# Designing a minibinder for a zinc-finger-containing protein

The target is a zinc-finger-containing protein from Pseudomonadota.

Target sequence: MSKLQTNSQAVPPPNQFWNGTTAICAYCRAPAKLTDFGGERYPYRKDFGLLWVCPRCPDTFVGCHPNTVLPLGRTANKELREAKKAAHEAFDPLWRGKIAIEGCRPHKARKLGYTWLAGRLGIHVDQCHIGWFDIDQCQRVVDVCTPYLRKVA

Starting binder: SEEEERQRRKLEELIEEYREKLREAGYTEEEIEDAVEHHRSKVRFMGLPAANAIPLARSIFDGVLKNGDYGPNQ

Computed backbone of the complex, before any changes:
């Protein structure tokens, strides 16, 4: 096996679910529609801001970074949204626990956490964003994090 | 292009303003560079032109200044 060859030595490939201006549906590849509250297929009865909504796949969307049109992740159906929630529930306490123990800045703790996670998953750190993960990657986050959760509780 | 270059200069000026705000808030140079590198990593990941990188920078750095963290995860 080459040392670190695939993930540590190469420029990561471009994001396949963003074409430079538009989120691309992770399931059907149709361009998602940037949708405001009350718009066609808006999934909520309350105004949770702009969402990228797939025009074809049911219940498939993603939110935006605050005050931007930039998606927080790939468009997600309910199954993937639940998987992302489980991944965050498994991972976030680990790096937040370092804040409490070591007194480091939250963003530093988060950076170190994601760097550790990228190593465990075997991917480049630039690609290690739970919001952009598929179901299998989210499950792997749960699997690699779960043994450590009792140590911070 | 000339517009991309203008927006790139605007972005770098904005980042310098945020570096100073973070210094005034008590962040070390290493901590500041970590936050800046986070923004740069996202710009690379999404292939963002400078015009889109600017509002992302505000979102990230305002999050760090307010909450010590980059903002919401999804």
């Amino acid at each position: 096996m080459s040392k670190l060859q695939t993930n540590s030595q190469a420029v990561p490939p471009p994001n396949q679910f963003w074409n430079g201006t538009t989120a691309i549906c992770a399931y059907c590849r149709a361009p998602a529609k940037l949708t405001d509250f009350g718009g066609e297929r808006y999934p909520y009865r309350k105004d949770f801001g702009l969402l990228w909504v797939c025009p074809r796949c049911p219940d498939t969307f993603v939110g935006c970074h605050p005050n931007t049109v930039l998606p927080l992740g790939r468009t997600a159906n309910k199954e993937l949204r639940e998987a992302k929630k489980a991944a965050h529930e498994a991972f976030d306490p680990l790096w937040r626990g370092k804040i409490a123990i070591e007194g480091c800045r939250p963003h530093k703790a988060r950076k170190l956490g994601y760097t550790w996670l990228a190593g465990r998953l075997g991917i480049h750190v630039d690609q290690c964003h739970i919001g952009w993960f598929d179901i299998d990657q989210c499950q792997r986050v749960v699997d690699v994090c779960t043994p450590y959760l009792r140590k911070v509780a | 292009s000339e517009e991309e270059e203008r927006q790139r200069r605007k972005l770098e000026e904005l980042i310098e303003e945020y570096r100073e705000k973070l210094r005034e808030a008590g962040y070390t140079e290493e901590e500041i560079e970590d936050a800046v590198e986070h923004h740069r990593s996202k710009v690379r990941f999404m292939g963002l032109p400078a015009a889109n990188a600017i509002p992302l920078a505000r979102s990230i750095f305002d999050g760090v200044l307010k909450n010590g963290d980059y903002g919401p995860n999804q």

All structures and binding effects described here are computed, not measured.

## Helix 2 and the loops

How does the binder fare with p.Met46Lys + p.Gln74Asn, in helix 2 and the C-terminal loop?

Prediction: This mutant scores far below the starting design. Met46 nestles against target Trp18, Pro71 and Trp132, whereas lysine keeps only Trp132 and hydrogen-bonds to target His65. Residue 74 leaves target Leu72 for hydrogen bonds to His65 and Arg110. A charge in a hydrophobic patch is a plausible cost, though the two effects are not separated.

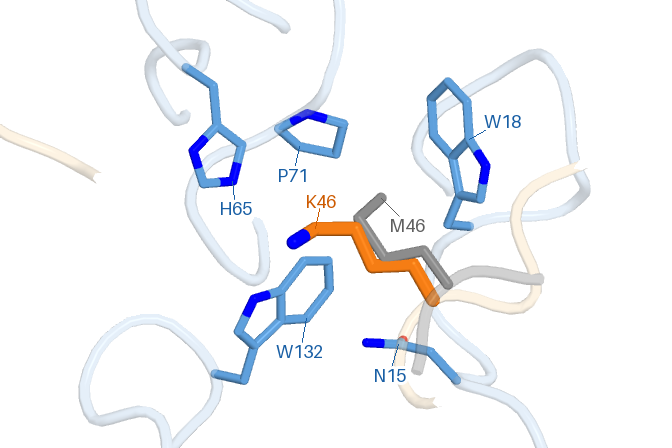
The p.Met46Lys site, with the old side chain gray, the new one orange, and target Trp18, His65, Pro71 and Trp132 blue. The close-ups each come from a single predicted structure, whose polar contacts are dashed; the text follows the consensus of the predictions, so the two can differ.

What does p.Gly26Pro do in the loop before helix 2?

Prediction: Predicted binding is unchanged. Either residue hydrogen-bonds to target Arg105 through its backbone, which may be why the rigid ring is tolerated. Glycine stays.

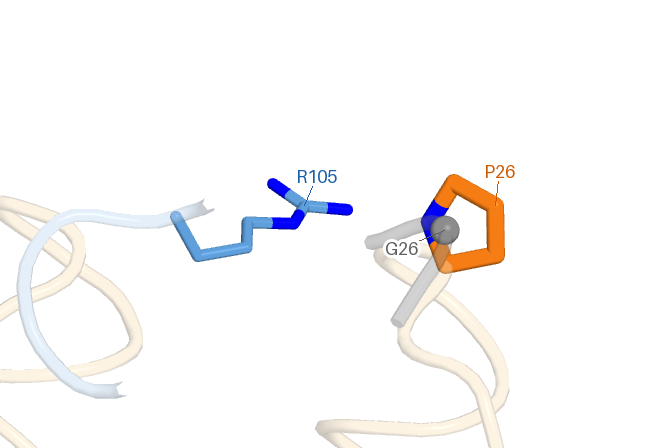
The p.Gly26Pro site with target Arg105.

What about p.Gly68Trp + p.Asn73Thr, both in the C-terminal loop?

Prediction: The pair is predicted to destabilize the complex. Gly68 shares a backbone hydrogen bond with target His107, but tryptophan finds no lasting partner. Thr73 gives up asparagine's contacts with target His88 and Arg110 and only grazes Leu72. Binder Asp69 also switches its salt bridge from target Arg110 to Arg96, suggesting that the loop shifts.

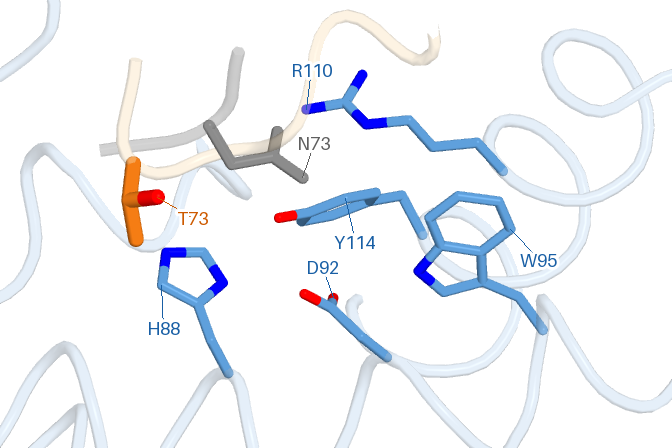
The p.Asn73Thr site with target His88, Arg110 and Tyr114.

What is the effect of p.Arg44Leu in helix 2?

Prediction: Predicted binding is reduced. Arg44 forms a salt bridge with target Asp126, while leucine makes no persistent contact. Losing the charge pair probably accounts for the drop.

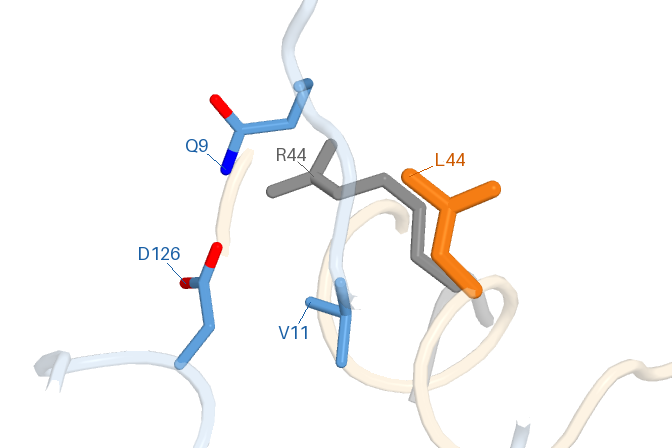
The p.Arg44Leu site with target Gln9, Val11 and Asp126.

How does p.Asn73Gly compare, in the C-terminal loop?

Prediction: It is predicted to be neutral, so the starting design remains the running best. Asparagine's packing against target His88 and hydrogen bond to Arg110 give way to glancing contacts. Those interactions may be worth little, or glycine's flexibility may offset their loss.

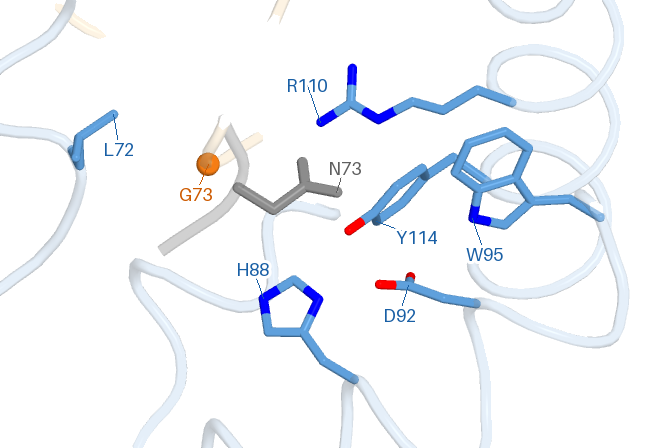
The p.Asn73Gly site with target Leu72, His88 and Arg110.

## Helix 3 and the C-terminal loop

What follows from p.Asn52Asp in helix 3?

Prediction: The mutant scores above the running best and replaces it. Both side chains merely brush target Gly20 and Leu70, so the contacts do not explain the gain. The added negative charge might suit a binding surface rich in basic residues.

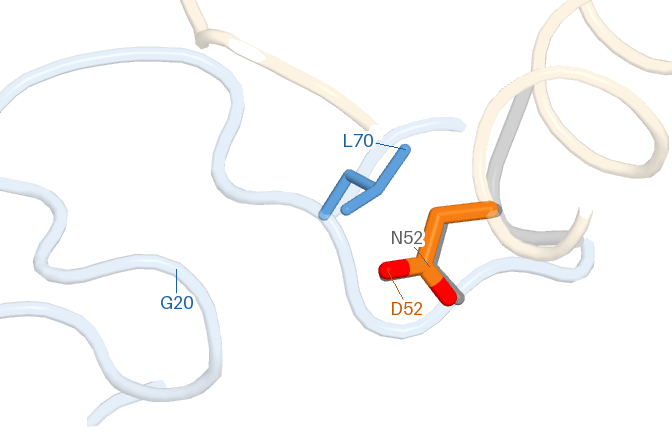
The p.Asn52Asp site with target Gly20 and Leu70.

What does p.Asn73Asp do in the C-terminal loop?

Prediction: Predicted binding is improved, and Asp73 joins Asp52 in the running best. The hydrogen bond to target Arg110 becomes a salt bridge. Aspartate still lies against target His88, adds a backbone hydrogen bond to it, and both packs against and hydrogen-bonds to target Tyr114. A carboxylate of nearly the same shape as the amide seems a better partner for the arginine.

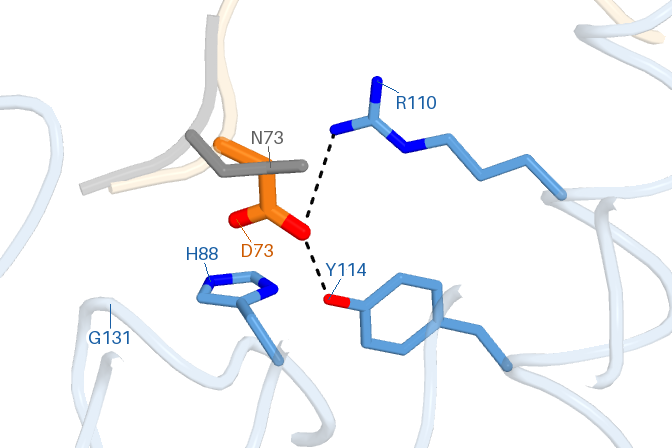
The p.Asn73Asp site with target His88, Arg110 and Tyr114.

## Helix 1

How does the charge reversal p.Glu13Arg in helix 1 fare?

Prediction: It scores level with the running best and is not kept. Neither side chain engages the target, which probably explains the indifference. Elsewhere, binder Asp73 comes near the like-charged target Asp92 with no evident net cost.

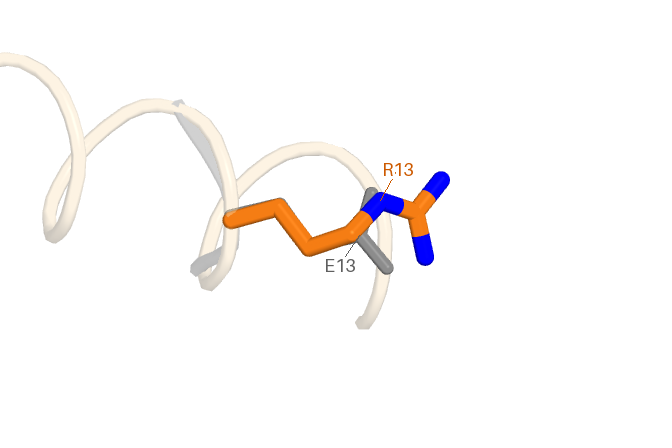
The p.Glu13Arg site, with no target residue near enough to draw.

And p.Lys10Leu, in the same helix?

Prediction: This substitution is also predicted to be neutral, and lysine stays. Position 10 has no stable target contact before or after, so a hydrophobic side chain apparently has nothing to gain there.

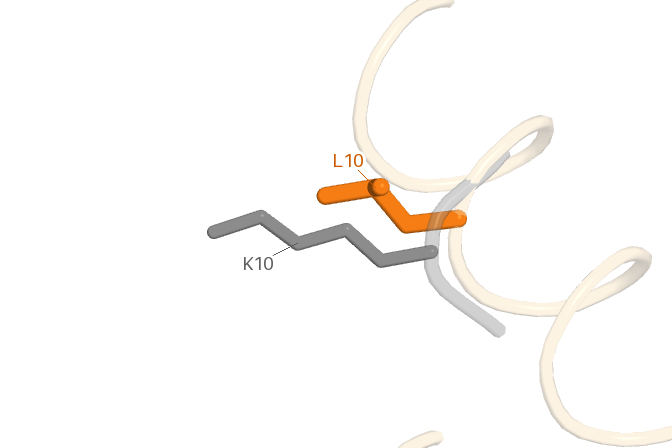
The p.Lys10Leu site, with no target residue within drawing range.

## Helix 2, helix 3 and the adjoining loops

What happens with p.Phe45Leu + p.Asp69His, in helix 2 and the C-terminal loop?

Prediction: Together they are predicted to be deleterious. Phe45 rests against target Asn15, Gln127, His129 and Trp132, and the smaller leucine no longer reaches Asn15. His69 loses aspartate's salt bridge to target Arg110 and only skims Pro106 and His107. Either loss could contribute.

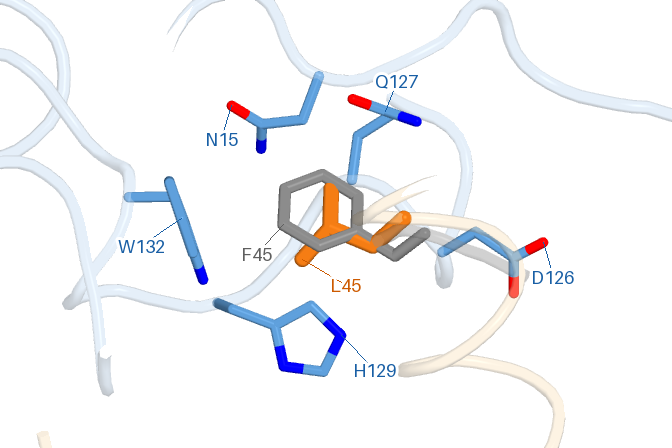
The p.Phe45Leu site with target Asn15, Gln127, His129 and Trp132.

What about p.Gly63Ser + p.Gln74Asn, in helix 3 and at the C terminus?

Prediction: The pair is predicted to stabilize the complex, and both substitutions are carried forward. Binder position 63 has no lasting target contact either way. Asn74 keeps glutamine's packing against target Leu72 and backbone bond with Gly131, but trades a hydrogen bond to the backbone of target Gly63 for one to target Lys84. The shorter amide may fit better, or serine may steady the helix; neither can be credited alone.

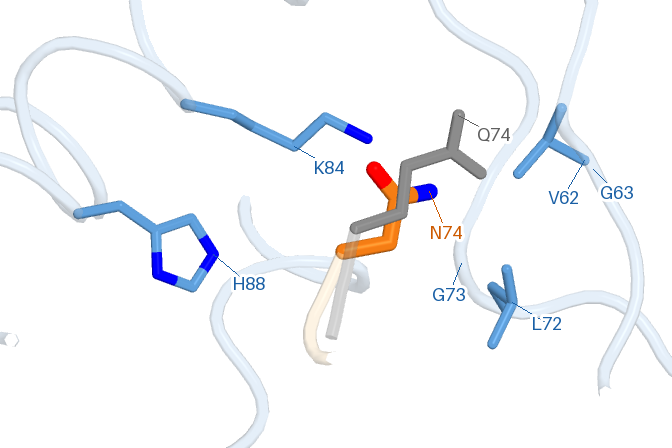
The p.Gln74Asn site with target Gly63, Leu72 and Lys84.

How does p.Glu31Ile in helix 2 affect the complex?

Prediction: Predicted binding is sharply reduced. Glu31 lies against target Arg105 and His107, with a salt bridge to the former and a backbone hydrogen bond to the latter. Isoleucine holds neither, and binder Gly26 and Tyr27 lose their grip on this patch too. The glutamate appears to anchor the whole group.

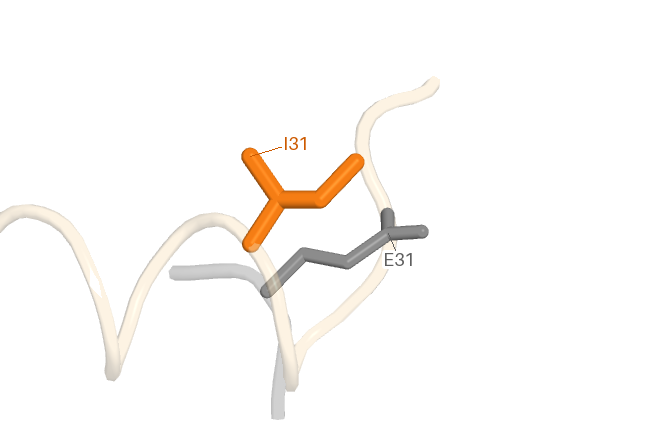
The p.Glu31Ile site, with the old binder overlaid on the new pose and no target residue near enough to draw.

What comes of p.Lys42Ile + p.Gly68Glu, in helix 2 and the C-terminal loop?

Prediction: This mutant scores below the running best. Lys42 leans on target His65 and hydrogen-bonds to His129, while isoleucine hardly reaches either. Glu68 loses glycine's backbone bond with target His107, and binder Asp69 parts from target Arg110. Both losses also accompany Trp68, hinting that the loop needs glycine, although neither mutant isolates that position.

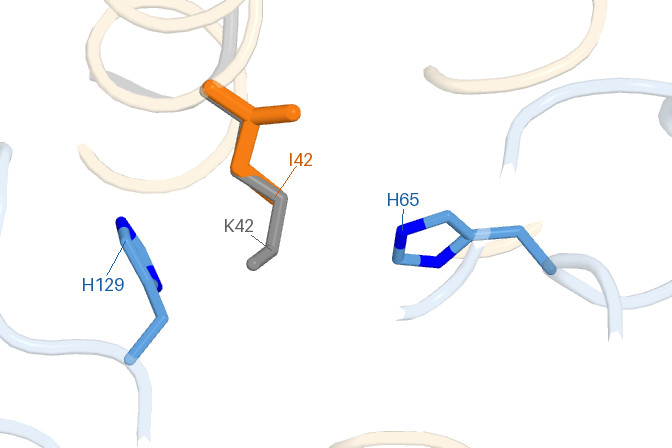
The p.Lys42Ile site with target His65 and His129.

What does p.Asp69Phe do in the C-terminal loop?

Prediction: It is predicted to be strongly deleterious. Asp69 sits against target Pro106 and pairs with Arg110, whereas phenylalanine just grazes Pro106. Binder Gly68, Gly71 and Asp73 also lose backbone hydrogen bonds to the target, so the salt bridge probably holds much of the loop in place.

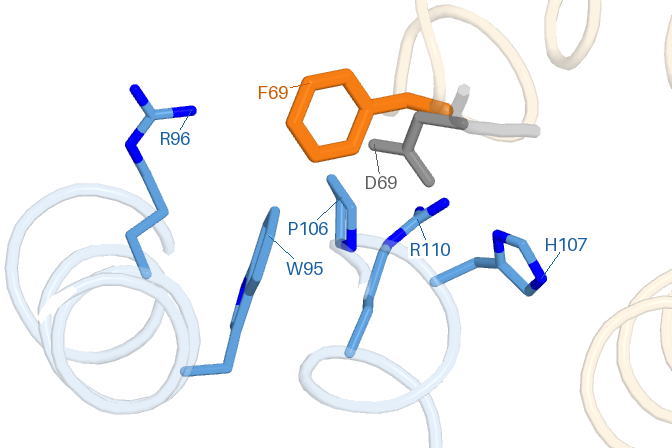
The p.Asp69Phe site with target Pro106, His107 and Arg110.

How does the reversion p.Asp73Asn, in the same loop, compare?

Prediction: Predicted binding is reduced. Asparagine keeps the hydrogen bonds to target His88 and Tyr114 but loses the salt bridge to Arg110 and the packing against Tyr114. The negative charge thus seems worth having, despite possible repulsion from nearby target Asp92.

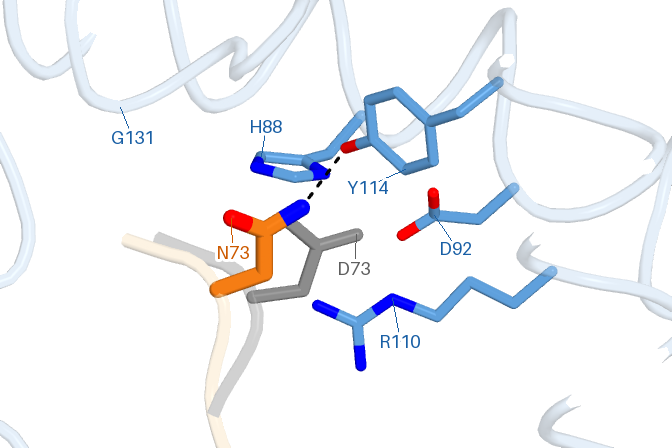
The p.Asp73Asn site with target His88, Asp92, Arg110 and Tyr114.

What is the effect of p.Pro55Asp in helix 3?

Prediction: The mutant scores about even with the running best, which keeps proline. Pro55 lightly touches target Asn67 and Thr68, and aspartate only Thr68. Binder Lys42 and Asp52 gain some packing without evident benefit, and extra negative charge apparently does not help everywhere.

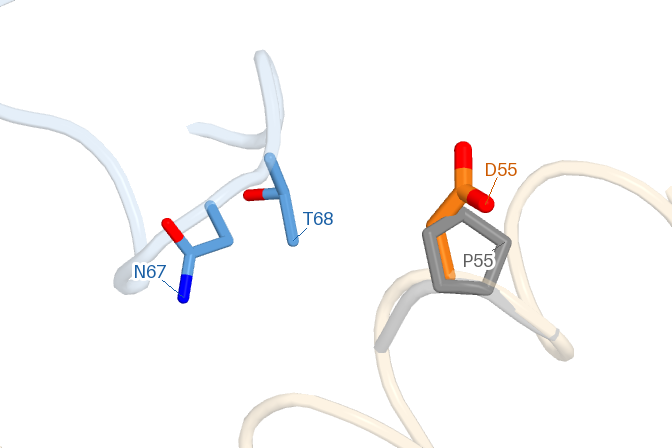
The p.Pro55Asp site with target Asn67 and Thr68.

What happens with p.Leu48Glu + p.Asp69Ser, in the loops on either side of helix 3?

Prediction: The pair is predicted to destabilize the complex greatly. Leu48 makes hydrophobic contact with target Leu70, which the charged glutamate abandons. Ser69 loses the salt bridge to target Arg110, and binder Tyr70 and Gly71 lose hydrogen bonds to the target. This agrees with the other substitutions at position 69, leaving the share due to Glu48 uncertain.

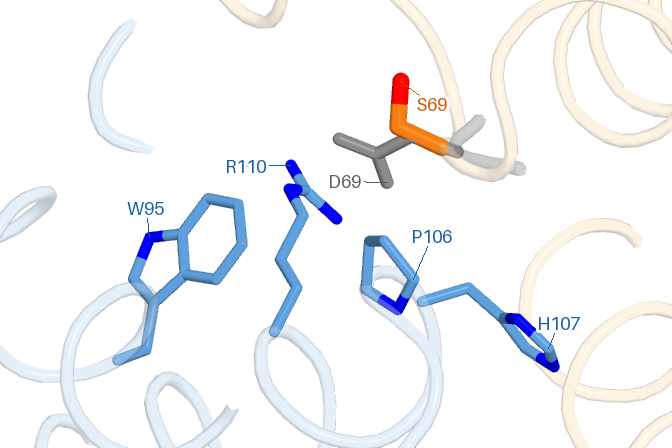
The p.Asp69Ser site with target Pro106, His107 and Arg110.

## The whole interface

The best design overall carries p.Asn52Asp + p.Gly63Ser + p.Asn73Asp + p.Gln74Asn. It scores far above the start in predicted binding, and its interface is modelled with confidence.

Final binder: SEEEERQRRKLEELIEEYREKLREAGYTEEEIEDAVEHHRSKVRFMGLPAADAIPLARSIFDSVLKNGDYGPDN

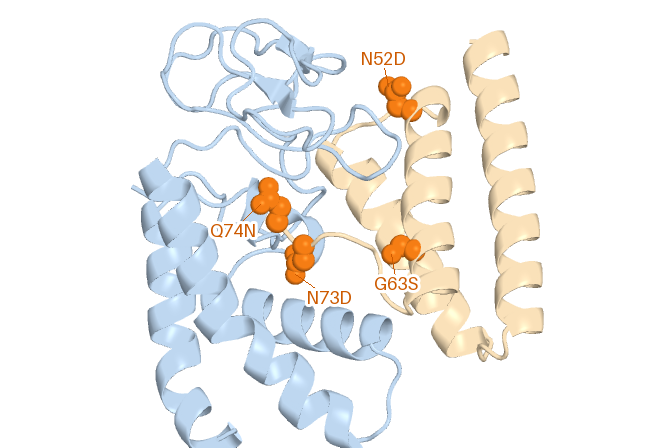
The final complex, with the target pale blue, the binder pale orange, and side chains that differ from the start as orange spheres.

What does this target want from a binder?

The predictions favor acidic side chains facing its arginines: binder Glu31 for target Arg105, and binder Asp69 and Asp73 for target Arg110. Glu31 and Asp69 seem especially important, since neighbouring contacts disappear with them. Binder position 44 favors a positive charge, opposite target Asp126. Binder Glu30 and Asp34 also pair with target lysines, but are untested.

Binder Phe45, Met46 and Leu48 supply hydrophobic packing around target Trp132, Trp18 and Leu70, while binder Lys42 and Gly68 meet target histidines. The case for keeping these, like that for Ser63 and Asn74, rests on paired substitutions. Binder Asp52 is favored for reasons the contacts leave open.

The predictions argue against removing the tested salt bridges and, more tentatively, against charging the hydrophobic patch or placing a large side chain at binder position 68. The substitutions tried at binder positions 10, 13, 26 and 55 make little predicted difference.